The target is a bacterial DUF1540 domain-containing protein.

Target sequence: MEMPVVNRCEATSCAYNRDGMCHATAITVGDASHAHCDTFFTASTRGGDQETVGRVGACKMSDCRHNVVLECQAPGIHIGYSQDEAECVTYAPA

Starting antibody Fv, with heavy (H:) and light (L:) chains each numbered sequentially: VH: QVQLVQSGAEVKKPGASVKVSCKAFGYTFTKYDIHWVRQAPGQGLEWVGWIGPRLGSTNYAQKFQGRVTMTRDTSISTAYMELSRLRSDDTAVYYCARYDLETNAADIWGQGTMVTVSS VL: DIQMTQSPSSVSASVGDRVTIACRASESVQKLLNWYQQRPGKAPQLLIYAASKLESGVPSRFSGSGSGTDFTLTINSLQPEDFATYYCQQALGTYSTFGGGTKLEIK

Folding the sequences together gives this model.
């Protein structure tokens, strides 16, 4: 089962973000009740693997129609950013 | 109904610039990307780039870097593509398309704008 | 850039035939592969996204398959309205590319 890519991330303040792409090896999506990027980290220093695009390693949003056994099955996801929060905008509650 | 309506045909000389508009109707403009795709007469589709309307972030195909600028005005739900230093091989129909972030595909297309570059 | 190679470049077929069109990526695009139909003089229309998922309103005679680098679009029981040009598009990451197209002509 392939992990979907993070096709775009609008959280440009994130240490793993370069030119709208996530370079964390993998992210986790979801906290207690919201589809946040749980790997988001504000820093001026680059992080992650610059030669690869990040993937979704786990997703806690069990009510998302793309979620199968806490793994994302979307073709690829997009992370939006507003009000200092990074969240999966591909999240689709069933 | 959901649709994209583009500006009319343009005739330009080599070295000039063209700016094509794409007005969105019937959906929340800031929830979808706008992709630009061109098609020279008798040829296939060529991806030019995209703009994300919320932040105005853009990404351009390498061959257009430095010549293309994509912008938007969210108050009138309109995206723009400007191509500078035109040459005859830029003659094409230019399409805008709404790009669905859930499917990663262009589900709604504008009618196309013919840009003709001739001396 | 990821190059997309479509084959054949054109095909002639009759109403009722089954047609298969291939698309090959120069590197893996996972399942981020779309198919579009373009009738003469018209804008493209989405048929298939995520390699195999039918867009709403697309007839079930269209199907897509594949993952990684090799993909196919199949049209079962060709109808008169299916004579058009078909394009694949890879959608991995922030860049995209189209295949060269396959023109499907009526015999």

All structures and binding changes described here are computed by a model, and none has been measured.

## Mutant 1: H:L101M, H:T103Y, L:L32Y

In the starting design, which serves as the parent, H:L101 in CDR-H3 rests against target H78, H:T103 grazes target P75, and L:L32 in CDR-L1 lies against the same proline. With H:L101M, H:T103Y and L:L32Y together, the antibody is predicted to bind worse, and the parent is kept.

The mutant cannot be placed reliably on the target. Two tyrosines may crowd the proline, but the effects of the three substitutions cannot be separated.

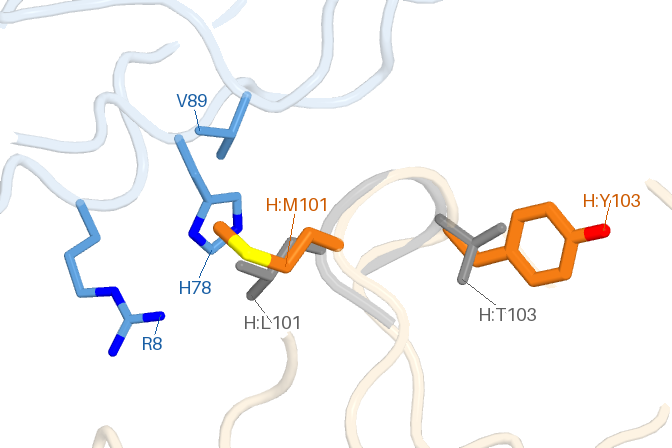
H:L101M and H:T103Y overlaid on the parent's pose, with old side chains gray, new ones orange, and target R8, H78 and V89 blue. Only one of the repeated predictions is pictured each time, with dashes for its possible hydrogen bonds; some don't hold up in repeat predictions, and the text doesn't count them.

## Mutant 2: L:G93Q

L:G93Q adds a polar side chain to a CDR-L3 glycine whose backbone hydrogen-bonds to target N7. The mutant is predicted to bind worse and is set aside.

Its contacts are uncertain. Glycine takes little room and allows unusual backbone angles, and either property may help the loop meet the asparagine.

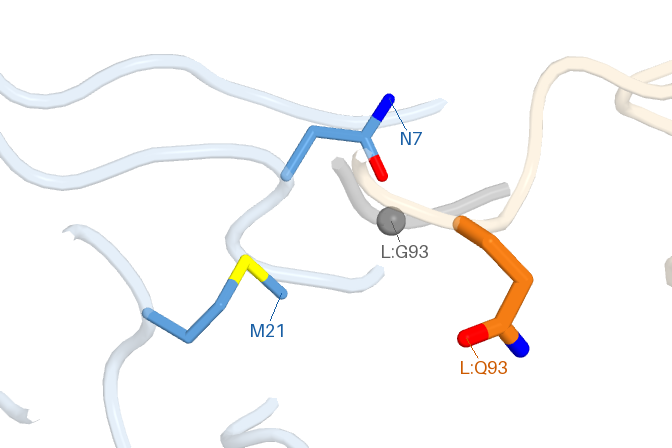
L:G93Q overlaid on the parent's pose, beside target N7 and M21.

## Mutant 3: L:G93A

L:G93A puts just a methyl group on the same glycine, next to its backbone bond with target N7. This mutant, too, is predicted to bind worse, so glycine stays.

Again no dependable pose emerges. Since even alanine is disfavored, the likely difficulty is having a side chain here at all.

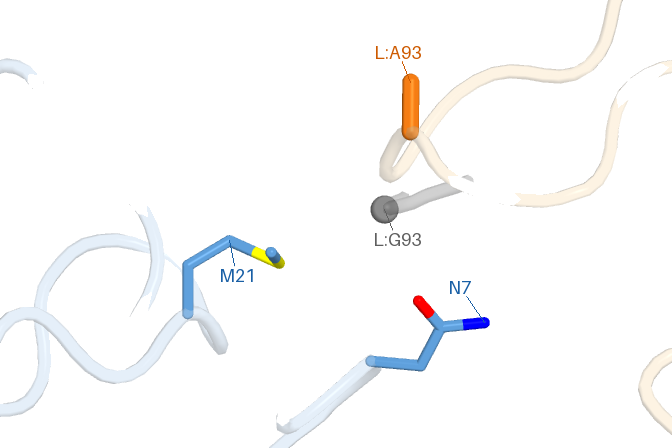
L:G93A overlaid on the parent's pose, beside target N7 and M21.

## Mutant 4: L:T94W

The next CDR-L3 residue, L:T94, leans on target M21, and L:T94W replaces it with a broad indole. The result is predicted to bind worse, and the parent stands.

The model leaves the binding mode unsettled. Aromatic rings often pair well with methionine, but this site may lack room for one.

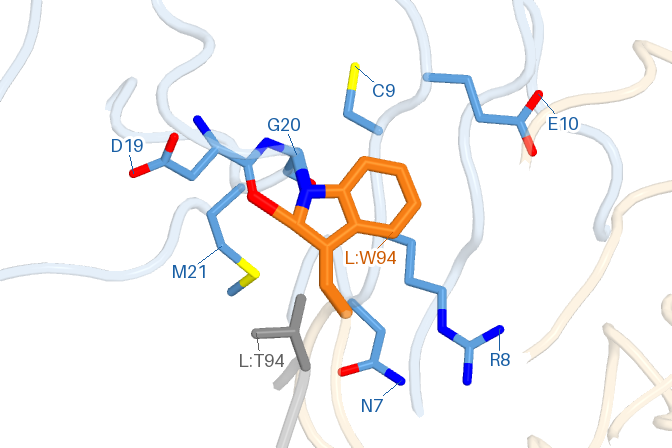
L:T94W among target N7 to E10 and D19 to M21.

## Mutant 5: L:T94Y

L:T94Y offers target M21 a smaller ring that, like the original threonine, carries a hydroxyl. It is also predicted to bind worse, and threonine is retained.

There is no trustworthy pose to inspect, but the two aromatic substitutions together suggest a limit on size.

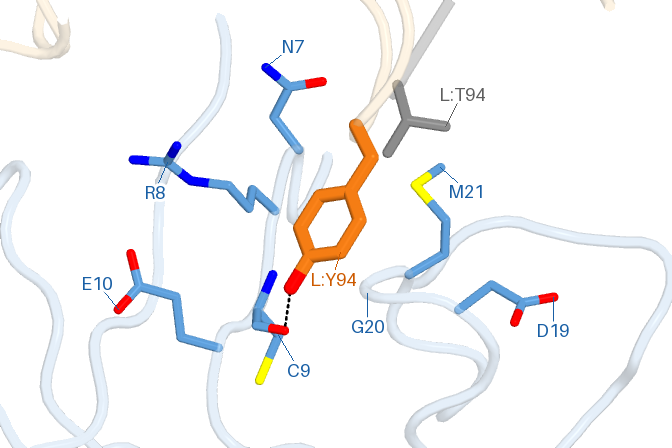
L:T94Y among target N7 to E10 and D19 to M21.

## Mutant 6: L:L32F

L:L32F exchanges the CDR-L1 leucine lying against target P75 for phenylalanine. Compared with the parent, the mutant is predicted to bind worse and is dropped.

Its placement is uncertain. Both residues are hydrophobic, so shape is the likelier cause, with a branched side chain fitting where a flat ring does not.

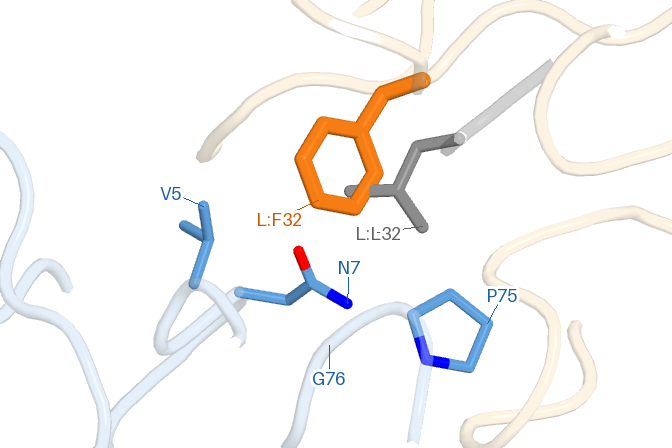
L:L32F near target V5, N7, P75 and G76.

## Mutant 7: L:Q30E

In CDR-L1, L:Q30 hydrogen-bonds to target R55, and L:Q30E adds a negative charge with little change in shape. This mutant is predicted to bind better and becomes the parent.

The glutamate forms a salt bridge with target R55 and touches target V5. The charge pairing probably outweighs repulsion from nearby target E2. Elsewhere, H:E102 gains contact with target T90, L:T94 trades target M21 for G20, and L:L92 loses contact with target V5.

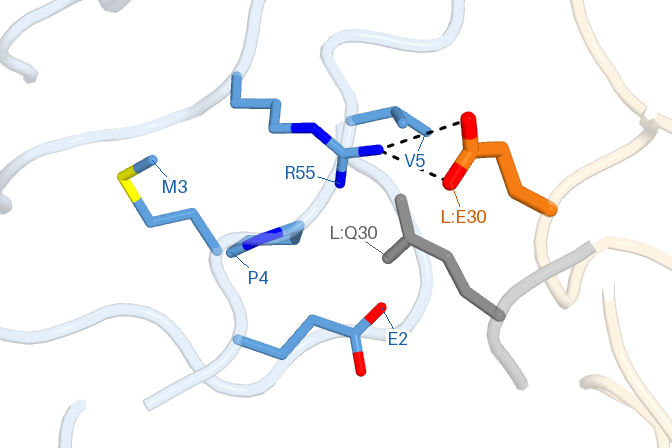
L:Q30E with target E2, M3, P4, V5 and R55.

## Mutant 8: H:G52F

H:G52F places a phenyl ring in CDR-H2, where glycine makes no consistent contact with the target. With it the antibody is predicted to bind better, and the substitution is carried forward alongside L:Q30E.

The ring settles against target V89, plausibly covering nonpolar surface that glycine leaves open. Its neighbors may contribute too, as H:L55 now meets target G80 and H:S57 hydrogen-bonds to target E10.

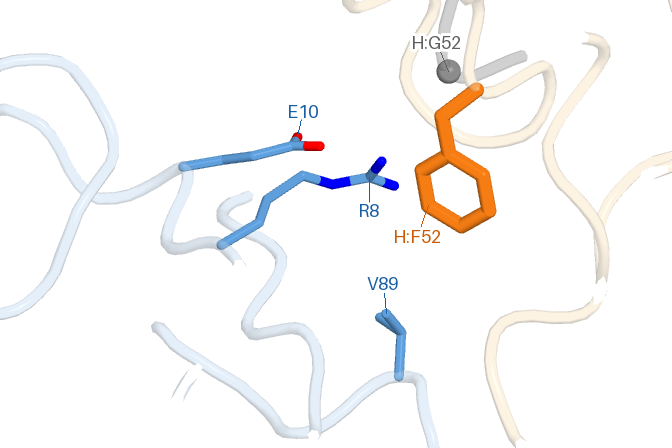
H:G52F with target R8, E10 and V89.

## Mutant 9: H:S57A, H:E102N, L:T94N

H:S57A removes the hydroxyl bonded to target E10. H:E102N replaces a CDR-H3 glutamate that forms a salt bridge with target R65 and both touches and hydrogen-bonds to target H66. L:T94N alters a threonine that now rests on target R8. The combination is predicted to bind far worse, leaving the parent in place.

No reliable complex is obtained. Giving up a charge pair and a hydrogen bond is a plausible cost, though no single substitution can be blamed.

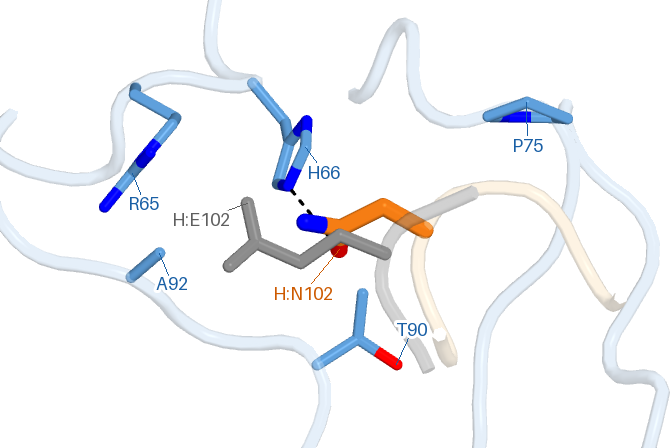
H:E102N with target R65, H66, P75, T90 and A92.

## Mutant 10: H:R54M, H:L101K, L:G93Y

H:R54M neutralizes a CDR-H2 arginine that only brushes target E87 and V89 in this parent. H:L101K puts a charge where leucine lies against target H78 and bonds through its backbone to target T90. L:G93Y replaces the glycine bonded to target N7. Predicted to bind far worse, this mutant is discarded.

Its geometry is unresolved. The result agrees with the other substitutions of L:G93, but burying a lysine or losing the arginine could also contribute.

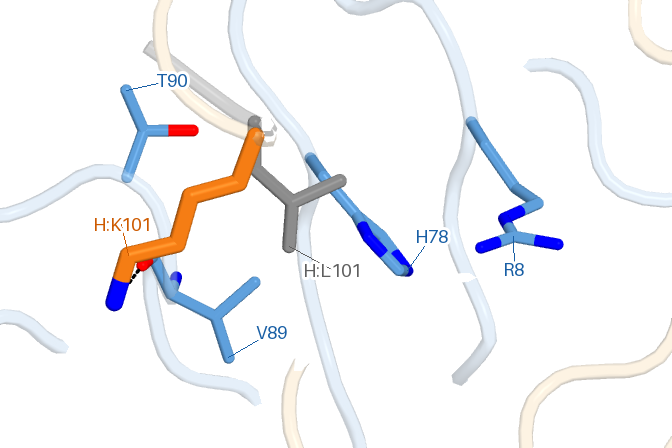
H:L101K with target R8, H78, V89 and T90.

## Mutant 11: L:L92F

L:L92F enlarges a CDR-L3 leucine that, in the current parent, again touches target V5. The mutant is predicted to bind better and takes over as parent.

Phenylalanine keeps that contact and also reaches target V53. Spanning both valines probably buries more hydrophobic surface.

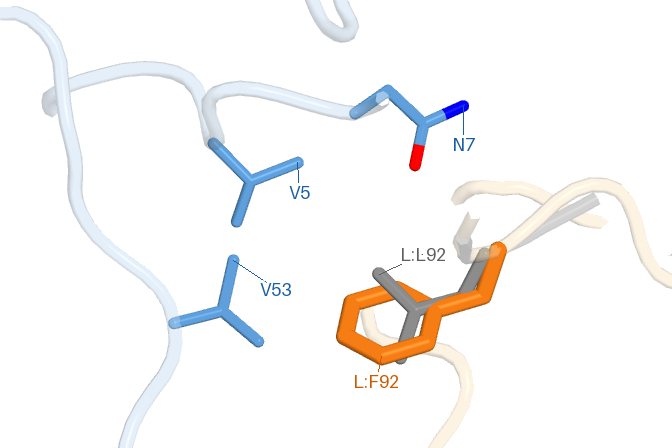
L:L92F with target V5, N7 and V53.

## Mutant 12: L:L32F

L:L32F is now made in a parent carrying L:Q30E, H:G52F and L:L92F, where the leucine still sits against target P75. In this setting the mutant is predicted to bind far worse, and leucine stays.

The ring touches target V5 and P75, but the antibody shifts on the target. H:F52 leaves target V89 for R8 and E10, and H:W50 picks up target M21. Meanwhile H:L55 parts from target G80, and H:S57 loses its bond to target E10. The extra local contact seems to come at the expense of the fit of CDR-H2.

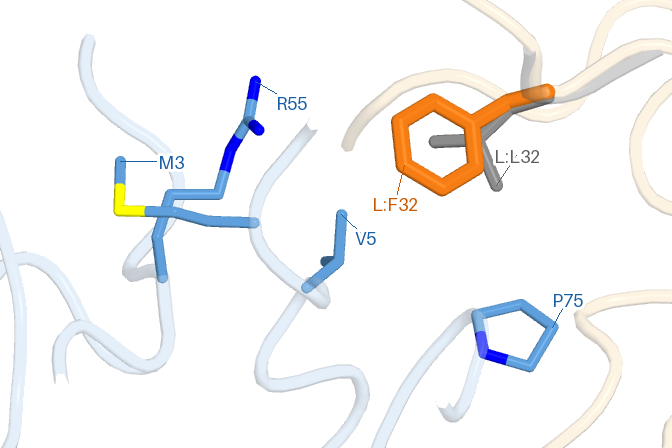
L:L32F with target M3, V5, R55 and P75, the parent overlaid on the mutant's pose.

## Mutant 13: H:N104I, H:A106M, L:K53N

H:N104I replaces a CDR-H3 asparagine that hydrogen-bonds to target N7, H78 and the backbone of G76. It comes with H:A106M in the same loop and L:K53N in CDR-L2, at positions with no persistent target contact. The triple mutant is predicted to bind better, and all three substitutions pass into the parent.

Isoleucine lies against target P75, G76 and H78, while the other two new residues still make no steady contact. H:Y99 now touches and hydrogen-bonds to target H78, and the backbone bond of H:L101 moves from target T90 to H78. A closer fit around this histidine may explain the gain, but the credit cannot be assigned to one substitution.

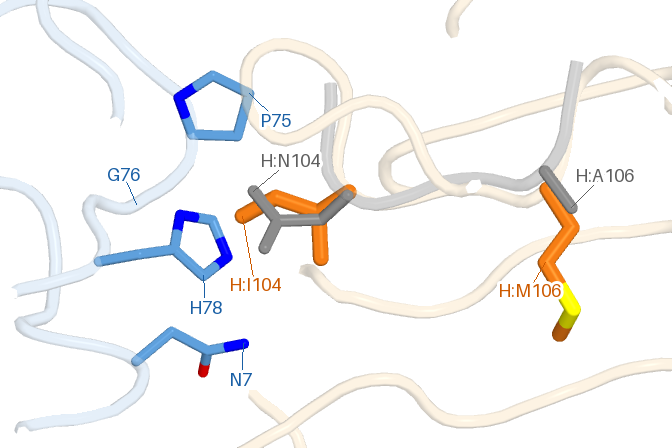
H:N104I and H:A106M with target N7, P75, G76 and H78.

## Mutant 14: H:I104A

H:I104A trims the isoleucine covering target P75, G76 and H78 to a methyl group. The mutant is predicted to bind about as well as the parent, which is retained.

Alanine only skims target H78, but H:L101 regains its backbone bond to target T90, H:E102 meets target A92, and L:E30 touches target V5. Either these contacts compensate or the bulk of isoleucine adds little.

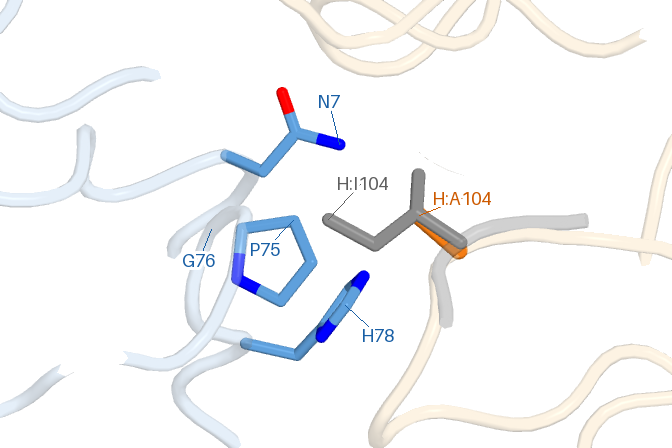
H:I104A with target N7, P75, G76 and H78.

## Mutant 15: H:R54K

H:R54 forms a salt bridge with target E87 in this parent, and H:R54K keeps the positive charge on a shorter side chain. The lysine mutant is predicted to bind worse, so arginine remains.

Lysine finds no lasting partner on the target. The bridge probably depends on arginine's reach and broad guanidinium group as well as its charge.

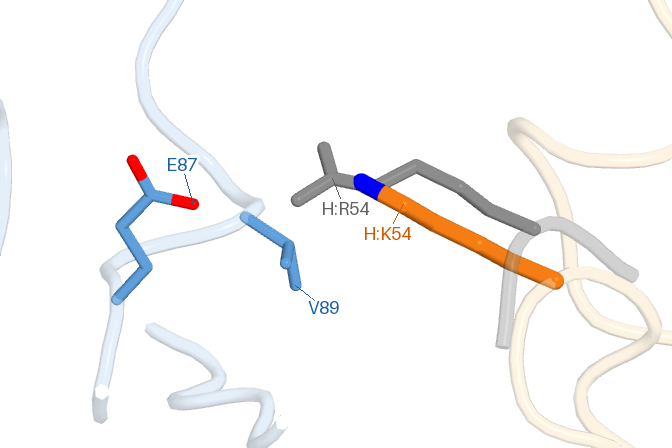
H:R54K with target E87 and V89.

## What the predictions favor

The best design of the series is mutant 13, which is predicted to bind far better than the start. It carries H:G52F, H:N104I, H:A106M, L:Q30E, L:K53N and L:L92F.

Final sequence: VH: QVQLVQSGAEVKKPGASVKVSCKAFGYTFTKYDIHWVRQAPGQGLEWVGWIFPRLGSTNYAQKFQGRVTMTRDTSISTAYMELSRLRSDDTAVYYCARYDLETIAMDIWGQGTMVTVSS VL: DIQMTQSPSSVSASVGDRVTIACRASESVEKLLNWYQQRPGKAPQLLIYAASNLESGVPSRFSGSGSGTDFTLTINSLQPEDFATYYCQQAFGTYSTFGGGTKLEIK

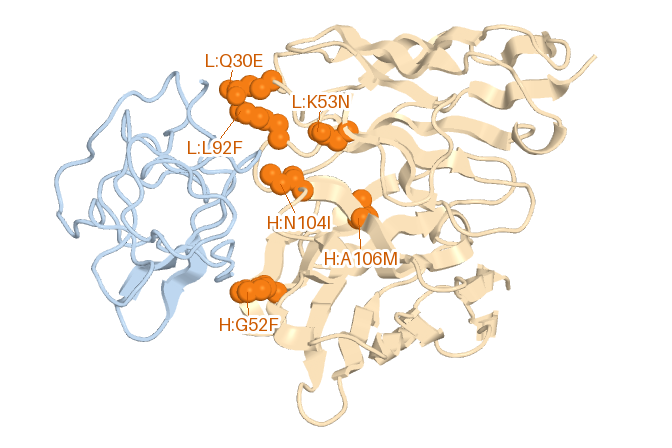
The final complex, with the target pale blue, the antibody pale orange, and side chains that differ from the start as orange spheres.

The confidently modelled interface favors a binder that complements the target's charges. Acidic H:D33, H:E102 and L:E30 pair with target R8, R65 and R55, respectively, and H:R54 pairs with target E87. Hydrogen bonds link H:S57 to target E10, H:Y99 to target H78, H:E102 to target H66, and the backbones of L:A91 and L:G93 to target N7.

Nonpolar contacts are selective about size. Phenylalanine is favored at H:52 and L:92, against target valines, while H:W50 covers target R8 and H:L101 lies on target H78 and V89. Around target P75 sit the aliphatic L:L32, L:A50 and H:I104, the last of which can be alanine with little predicted change.

The predictions argue against replacing the glycine at L:93, putting aromatic rings at L:32 or L:94, and using lysine at H:54. They also disfavor combinations that put a charge at H:101 or remove it from H:102, although neither change is tested alone.